Interviewer: The target is an outer membrane beta-barrel protein from Chitinophaga terrae, a class of protein that sits in the outer membrane of Gram-negative bacteria. The sequence may be one domain of it.
Target sequence: MKNTTVVKFTLLLSMLTPASQLLAQQSNANVNTIRVTGYAGIMHPIVTFGNDGAKFNFNGAYTGGLVTGINLWKSQRVGFSFETVGIITTGNGTSKMSKLLLHPGLLIGLGNGFTLANRAALETSGRYGVTAVLNKVIVKKKDHSYFIALPIPARFGNNLPSTVGVGFQFGLSF
Starting binder, a 65-residue minibinder: KKEEKKKKIEKFMKIFYEFFIKFARFLPDDDDDDDKERAKKLVAFFKKQMELQFSIYLKDEEEEE

Modelled complex:
């Protein structure tokens, strides 16, 4: 219980500390410059479909992701995103960061707070693939925004069947 | 071997970081010092979080024995 619990709190505190400094800072980007935003959040896998049917996240153990990213918007329509996800699996009183996900991608602004992200996925597990993500800003504040997202990951390789999943993300952009 | 796996993962993270730095060349370097300073802090934020996640992953891999 000790080391696993400390790891979880350390990750949470580390995300809060840099985020609070960035939230205290605000700038006005003009139309002709790249706008940079950061974000942190939680990715919640719901279900994964493979050759042996559907597997739900809450069946005996829980897996979740600690999401951290940075977006480089060339315009309101097109940007690039760099994201890492620490995948945490917890069960039987222990927690482990079971894999890392490297998630670079292309952002397409759709207006009205919607963004489509098209990501390449590379996992330390040896899996690779793509993830389509529909993101929606649901609360906009002066210095930050809250968002939700629907990731649809497709994964291949590592001598495992191909899979497609559905998840949910909630987070904070700044 | 554990050492070979760790070395492979460190190389993997390094490649991803270098890819990110290449894109960071599109950050503004104009006269607006506030925008430049904010962008630098955001880059530092992402780098620090990525390194922290990597560190925790490697530690958990070592403890899985």
């Amino acid at each position: 219980m000790k080391n696993t619990t400390v790891v979880k709190f350390t990750l949470l505190l580390s995300m809060l500390t840099p985020a609070s400094q960035l939230l205290a800072q605000q700038s006005n980007a003009n139309v002709n410059t790249i706008r940079v935003t950061g974000y942190a959040g939680i990715m919640h896998p719901i279900v994964t479909f493979g050759n042996d049917g559907a597997k739900f996240n809450f069946n005996g153990a829980y897996t979740g992701g600690l999401v951290t990213g940075i977006n480089l918007w060339k315009s309101q329509r097109v940007g690039f995103s760099f994201e890492t996800v620490g995948i945490i699996t917890t069960g039987n009183g222990t927690s482990k960061m079971s894999k890392l996900l490297l998630h670079p991608g292309l952002l397409i602004g759709l207006g009205n707070g919607f963004t489509l992200a098209n990501r390449a996925a590379l996992e330390t597990s040896g899996r690779y693939g793509v993830t389509a993500v529909l993101n929606k800003v649901i609360v906009k504040k002066k210095d930050h925004s809250y968002f939700i997202a629907l990731p649809i990951p497709a994964r291949f390789g590592n001598n495992l069947p191909s899979t497609v999943g559905v998840g949910f993300q909630f987070g904070l952009s700044f | 071997k554990k050492e070979e796996k760790k070395k492979k993962i460190e190389k993997f993270m390094k490649i991803f970081y270098e890819f990110f730095i290449k894109f960071a060349r599109f950050l503004p370097d104009d006269d607006d010092d506030d925008d430049k300073e904010r962008a630098k802090k955001l880059v530092a934020f992402f780098k620090k979080q990525m390194e922290l996640q990597f560190s925790i992953y490697l530690k958990d891999e070592e403890e899985e024995e």
What does the site look like?

Designer: It is largely nonpolar. A target helix offers Leu11, Pro18 and Leu22, and the strands add Val36, Ile70, Leu72, Phe80, Phe82, Leu100 and Leu102. Charge sits around this, at the target's Arg35, Glu83 and Lys96. The binder is two helices joined by a loop. Its helix 1 presents a row of phenylalanines, and its helix 2 brings Phe45, Phe46 and Tyr57, plus polar residues such as Arg38 and Asp60. Every structure here is a computed model, and every effect on binding is a prediction that no experiment has tested.

Interviewer: Take F19L/F20D/Y57F first. How does it compare with the start?

Designer: It comes out behind in the prediction, so the start remains the running best. On helix 1, Leu19 still meets the target's Phe82 and also reaches Leu102. Phe20 rests on the target's Ile70 and Phe82, but Asp20 has no steady contact. On helix 2, Phe57 keeps the tyrosine's neighbors and loses its hydrogen bond to the target's Thr124. A charged side chain probably suits this nonpolar patch poorly, though the three substitutions can't be separated.

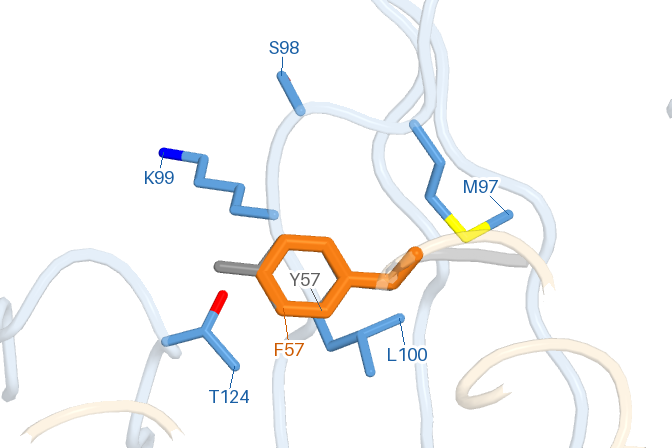
Y57F near target residues Met97, Ser98, Lys99, Leu100 and Thr124, with the old side chain gray, the new one orange and the target blue. Dashes in these pictures mark polar contacts in a single prediction; the discussion ignores those that don't recur across predictions.

Interviewer: And F16Y/F19A/F54V, also made on the start?

Designer: This variant is computed to be favorable, and all three substitutions carry forward. Tyr16, on helix 1, stays against the target's Phe82, Leu102 and Pro104, and adds a hydrogen bond to the backbone of Glu83. Ala19 gives up the old contact with Phe82. On helix 2, Val54 still touches the target's Leu100 with a smaller side chain. The polar hydroxyl of Tyr16 may help beside Glu83, but nothing here isolates it.

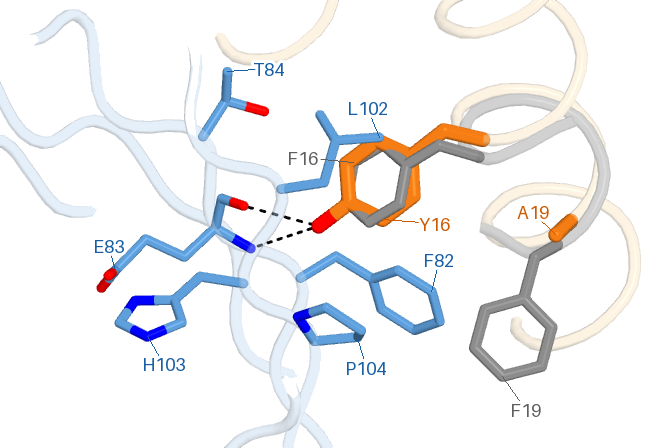
F16Y and F19A beside target residues Phe82, Glu83, Thr84, Leu102, His103 and Pro104.

Interviewer: Next is Y16F/F23V/V43I, which returns position 16 to phenylalanine.

Designer: The prediction puts it level with the running best, which stays as it is. Phe16 loses the hydrogen bond to Glu83's backbone, yet keeps the target's Phe82, Leu102 and Pro104 and touches Thr84. Val23, near the end of helix 1, holds the same target neighbors as Phe23: Leu72, Phe80 and Phe82. Ile43, on helix 2, brushes the target's Ile70 just as Val43 does. The nonpolar contact that survives may be enough to offset the lost hydrogen bond.

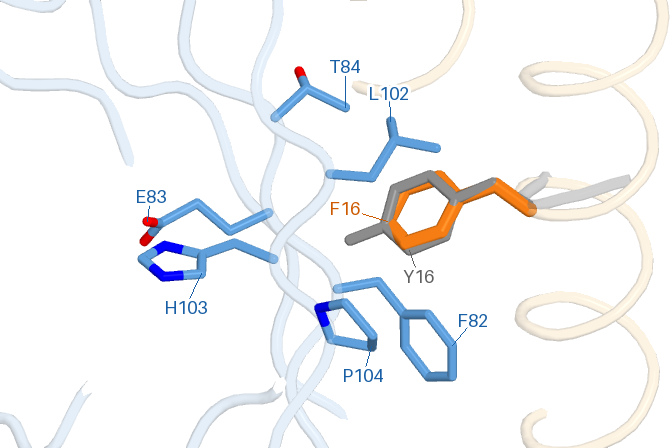
Y16F beside target residues Phe82, Glu83, Thr84, Leu102, His103 and Pro104.

Interviewer: What about I9A/R38H?

Designer: It comes out behind, and neither substitution is kept. Ile9, early in helix 1, sits on the target's Thr124, while Ala9 has no steady contact. Arg38, at the start of helix 2, hydrogen-bonds to the backbone of the target's Val36 and Phe174. His38 makes only slight contact there. Both replacements are shorter, which may explain the lost reach, but the pair doesn't show which one costs more.

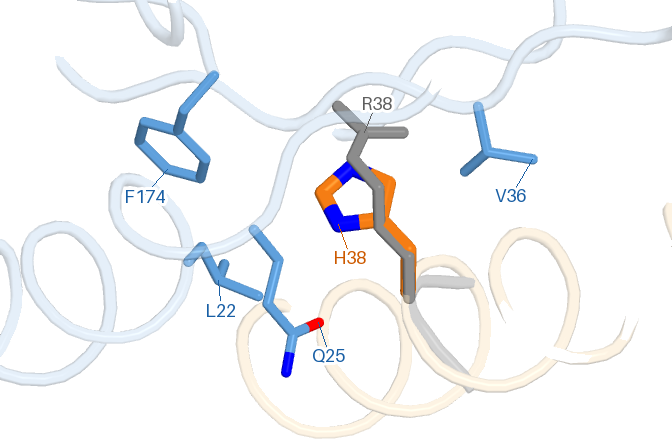
R38H near target residues Leu22, Gln25, Val36 and Phe174.

Interviewer: Then F46L/D60E, both on helix 2.

Designer: This one is computed to be strongly unfavorable, far behind the running best, which is unchanged. Phe46 lies against the target's Gly69, Ile70 and Phe82. Asp60 touches the target's Lys96 and hydrogen-bonds to the backbone of Met97. In the variant, the model places neither new side chain with confidence, so their contacts can't be read. Losing the broad aromatic ring at 46 is a plausible cause, since D60E keeps the charge, but the two are not tested apart.

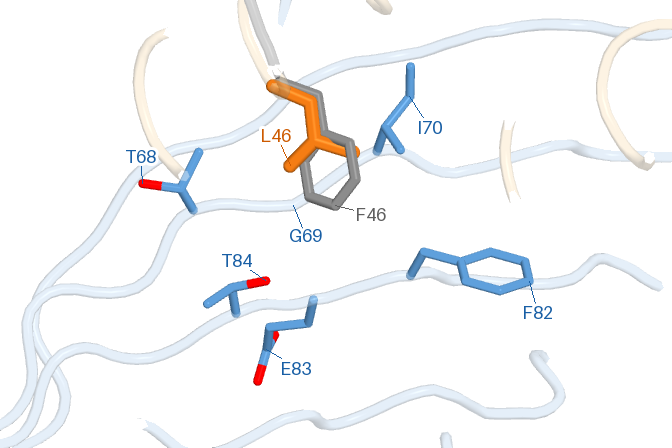
F46L near target residues Thr68, Gly69, Ile70, Phe82, Glu83 and Thr84.

Interviewer: F12M/F20L swaps two helix 1 phenylalanines for aliphatic side chains. Where does that land?

Designer: Ahead in the prediction, so both substitutions join the running best. Met12 keeps the target's Leu102 and Leu122, and Leu20 keeps Ile70, Leu72 and Phe82. The visible gains are elsewhere: Tyr16 adds a hydrogen bond to the backbone of the target's His103, Ala19 meets Phe82, and Pro28 meets Arg35. The edited positions hold the same neighbors, so their contacts don't explain the improvement. They do fit the idea that this surface accepts nonpolar side chains without a ring.

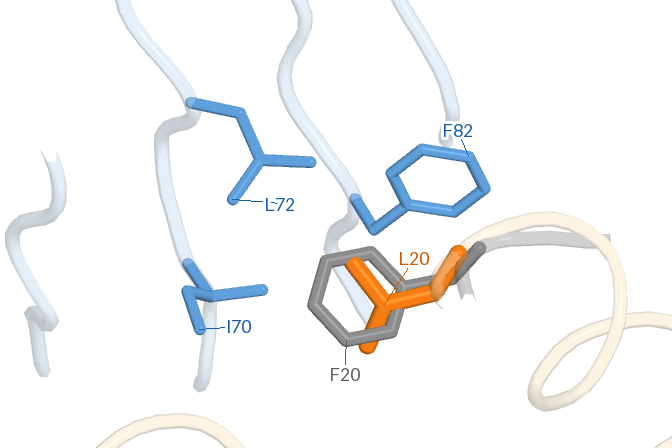
F20L against target residues Ile70, Leu72 and Phe82.

Interviewer: On that new background, how does V43W/F45Y do?

Designer: It is computed to be unfavorable, and the running best holds. Trp43 keeps the target's Ile70 and adds Leu72. Tyr45 keeps Pro18 and Phe174, and gains Leu22 and a hydrogen bond to Thr68. Those look like gains, so the local contacts don't explain the result. Elsewhere, the binder's Met13 loses the target's Leu100 and Ala19 loses Phe82. The bulk of tryptophan may disturb the fit of helix 1, but that is a guess.

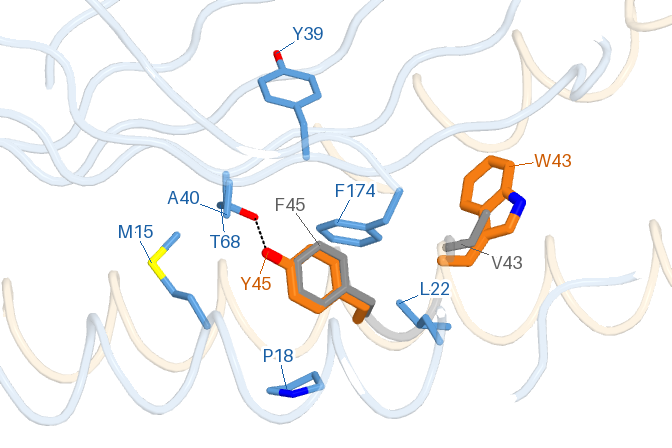
V43W and F45Y near target residues Met15, Pro18, Leu22, Tyr39, Ala40, Thr68 and Phe174.

Interviewer: L27F/D30E/R38H brings histidine back at position 38, with two loop substitutions.

Designer: The variant ranks about even with the running best, so nothing changes. Phe27 keeps the target's Leu72 and extends to Trp73 and Lys74. Asp30 forms a salt bridge with the target's Arg35. Glu30 instead touches Ile34 and Arg35 and hydrogen-bonds to the backbone of Arg35 and Val36. His38 again loses the arginine's hydrogen bonds and rests on the target's Gln26. The new loop contacts may make up for that loss.

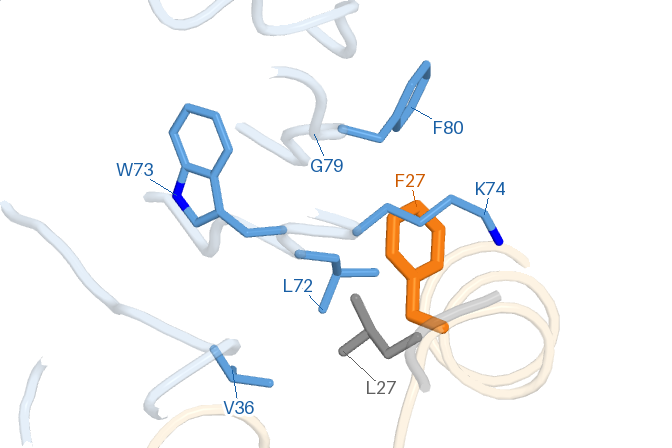
L27F near target residues Val36, Leu72, Trp73, Lys74, Gly79 and Phe80.

Interviewer: And Y16F/P28L?

Designer: No real difference is predicted, and the running best stands. Phe16 loses the hydrogen bonds to the backbone of the target's Glu83 and His103, but keeps Phe82, Leu102 and Pro104 and adds Thr84. In the loop, Leu28 trades the target's Arg35 for Val36, a nonpolar partner. As with the earlier Y16F, retained ring contact may offset the missing hydroxyl.

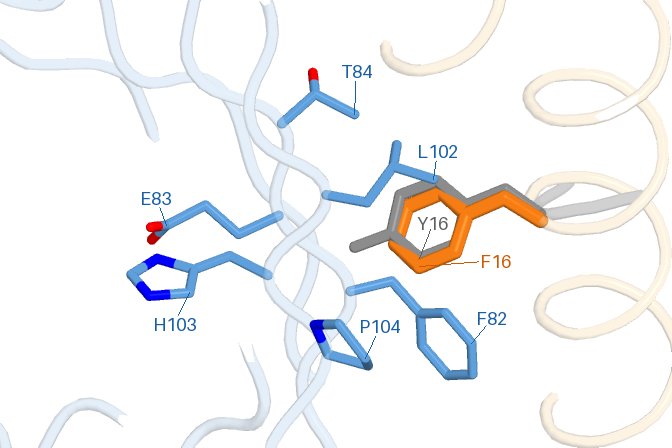
Y16F beside target residues Phe82, Glu83, Thr84, Leu102, His103 and Pro104.

Interviewer: F23V/D31A/Y57F removes the Tyr57 hydroxyl again. What happens?

Designer: It comes out level, and the running best is kept. Val23 still meets the target's Phe80 and Phe82 and adds Leu72. Position 31, in the loop, has no steady contact as aspartate or alanine. Phe57 loses the hydrogen bond to the target's Thr124 but keeps its place on Met97, Ser98, Lys99 and Leu100. That nonpolar contact may carry most of this position's value.

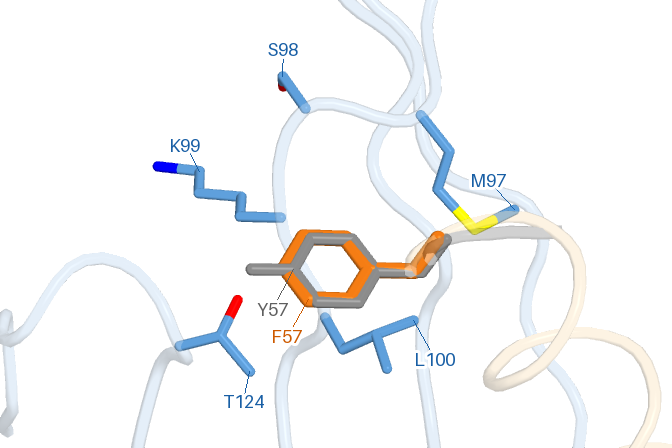
Y57F near target residues Met97, Ser98, Lys99, Leu100 and Thr124.

Interviewer: How about F23K/L27W/D31Q, which puts a charge at position 23?

Designer: It, too, is computed to be neither favorable nor unfavorable, so it isn't adopted. Lys23 still lies along the target's Phe80 and Phe82, and its backbone hydrogen-bonds to Lys74. Trp27 moves from the target's Leu72 to Ile34 and Val36. Gln31 gains contact with Thr33 and Ile34, including a hydrogen bond to Ile34's backbone. Lysine's long aliphatic stretch may let it stay on the phenylalanines.

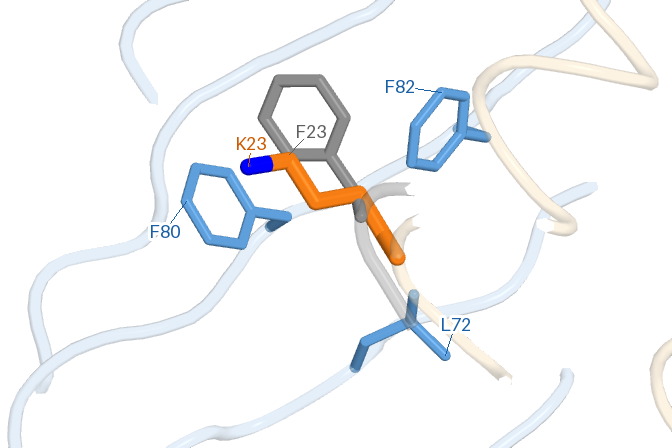
F23K near target residues Leu72, Phe80 and Phe82.

Interviewer: Back to helix 2 with F45L/Q53M.

Designer: The variant matches the running best in the prediction and replaces nothing. Leu45 keeps the target's Phe174 and touches Ala19, but loses Pro18 and Thr68. Gln53 hydrogen-bonds to the backbone of the target's Leu66. Met53 gives that up and lies on Leu66, Thr68, Thr84 and Val85. Nonpolar contact gained at 53 may balance what is lost.

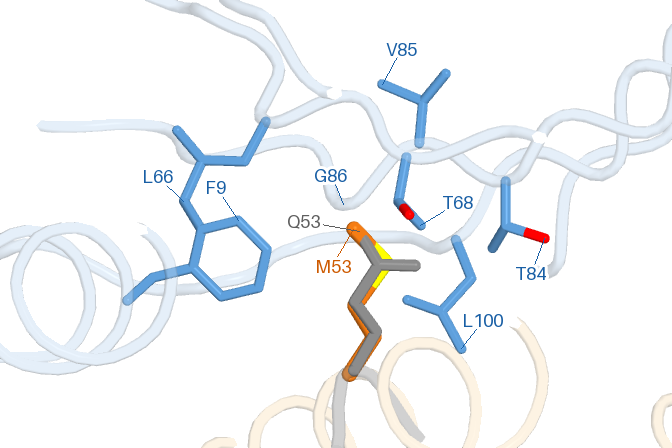
Q53M near target residues Phe9, Leu66, Thr68, Thr84, Val85, Gly86 and Leu100.

Interviewer: F26E/L52I/Q53F goes further at position 53.

Designer: Again the prediction shows no clear change, and the running best remains. Phe53 spreads over the target's Met15, Leu66, Thr68, Thr84, Val85, Gly86 and Met97, in place of glutamine's hydrogen bond. Glu26, at the end of helix 1, loses a backbone hydrogen bond to the target's Lys74. Ile52 has no steady contact, where Leu52 only grazes Ser14. The wide contact of Phe53 may be offset by the loss at 26.

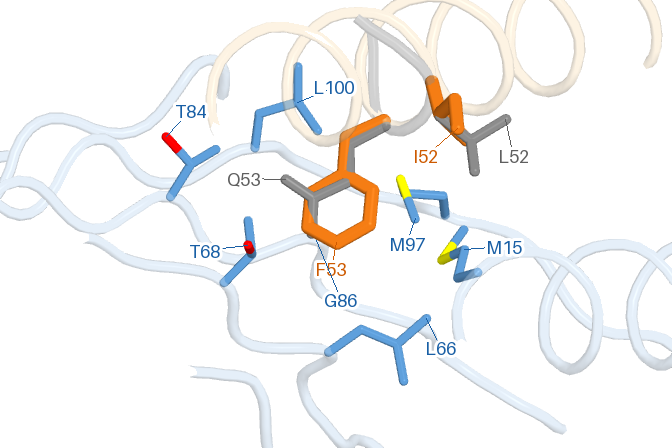
L52I and Q53F near target residues Met15, Leu66, Thr68, Thr84, Gly86, Met97 and Leu100.

Interviewer: M13F/L20I/L52I reshapes nonpolar side chains only. Does it matter?

Designer: It comes out behind, so the running best is untouched. Phe13, on helix 1, keeps the target's Leu100 and Leu102 and adds Thr84. Ile20 keeps Ile70 and Phe82 but loses Leu72. Ile52 picks up the target's Leu11. Ala19 also drops its contact with Phe82. Shape may matter at position 20, where isoleucine is as greasy as leucine but branches differently, though M13F could equally be responsible.

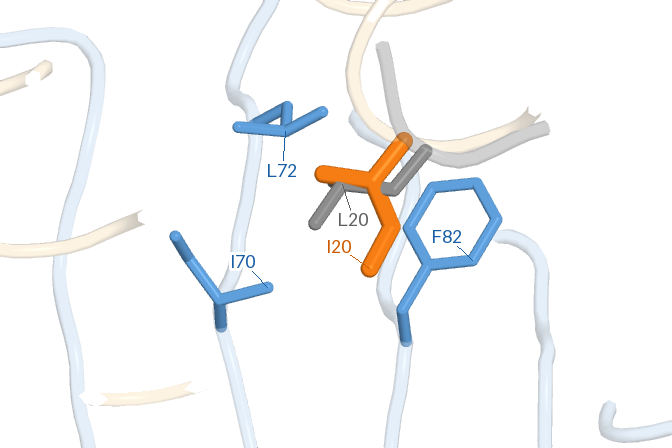
L20I against target residues Ile70, Leu72 and Phe82.

Interviewer: And D31E/L52T/D60T?

Designer: It is predicted to be on a par with the running best, which stays. Glu31 reaches the target's Arg35, a partner of opposite charge. Thr52 grazes Ser14 as leucine does. Thr60 still touches the target's Lys96 but loses aspartate's hydrogen bond to the backbone of Met97. The new contact at 31 may compensate.

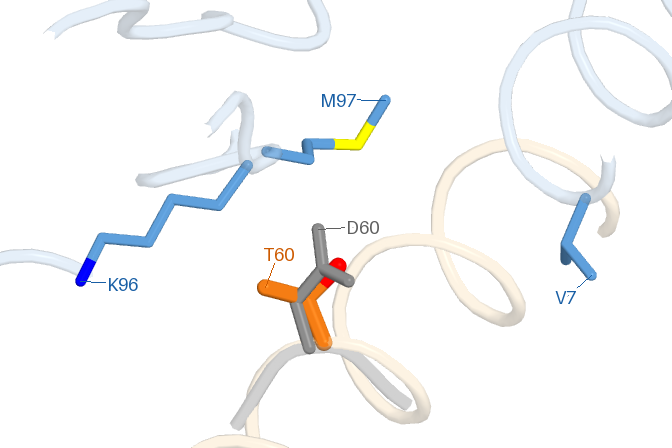
D60T near target residues Val7, Lys96 and Met97.

Interviewer: What does P28M/D34G do?

Designer: It draws level and isn't carried forward. Met28 leaves the target's Arg35 and only grazes Val36. Asp34, at the start of helix 2, has a faint touch on Asn28 that Gly34 lacks. Neither position holds much contact to begin with, which may be why little changes.

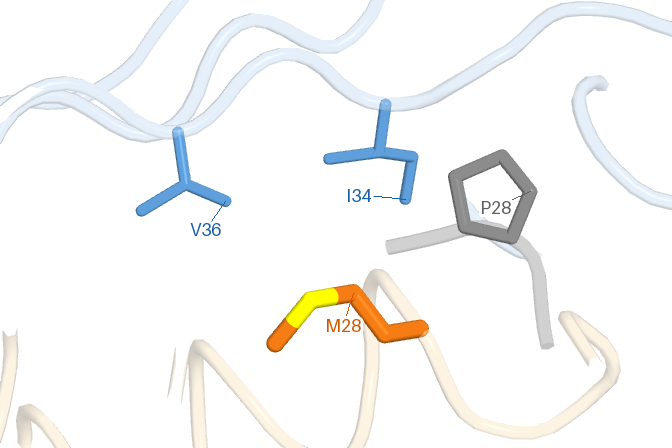
P28M near target residues Ile34 and Val36.

Interviewer: So which design stands as the overall best?

Designer: The one combining F16Y/F19A/F54V with F12M/F20L. It is computed to be far better than the start.
Final sequence: KKEEKKKKIEKMMKIYYEALIKFARFLPDDDDDDDKERAKKLVAFFKKQMELQVSIYLKDEEEEE

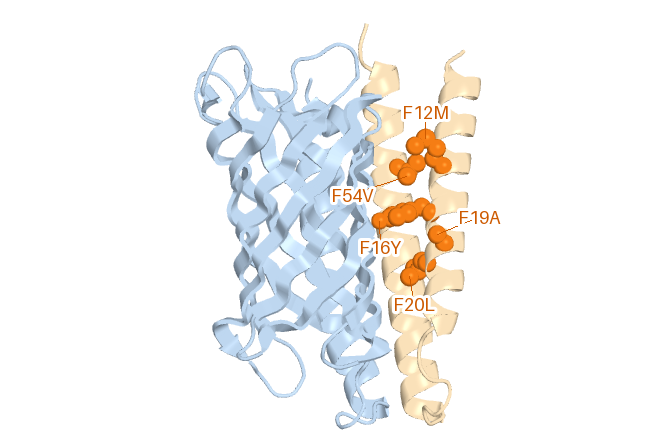
The whole final complex, with the target pale blue, the binder pale orange and the side chains that differ from the start as orange spheres.

Interviewer: What does this target want from a binder?

Designer: The predictions favor a nonpolar helix 1 face at 12, 16 and 20, against the target's Phe82, Leu102 and their neighbors. Methionine serves at 12, an aromatic ring at 16, and leucine at 20. Aspartate and isoleucine at 20 both appear in variants that fall behind, always with other substitutions. Position 19 does well with alanine, and 23 tolerates valine or even lysine.

On helix 2, keep Phe46 on the target's Ile70 and Phe82, since the steepest predicted loss includes its replacement. Keep an aromatic at 57, where the hydroxyl looks optional, and a small aliphatic at 43. Position 53 accepts glutamine, methionine or phenylalanine. Arg38 is a sensible default for its backbone hydrogen bonds, though histidine there falls behind in one combination and holds level in another. Ile9 is worth keeping for the same cautious reason.

The loop, at 27, 28, 30 and 31, is forgiving, and acidic residues there can meet the target's Arg35. What to avoid is charge pressed into the Ile70 and Phe82 patch, and bulk added at 43 merely because it promises more contact.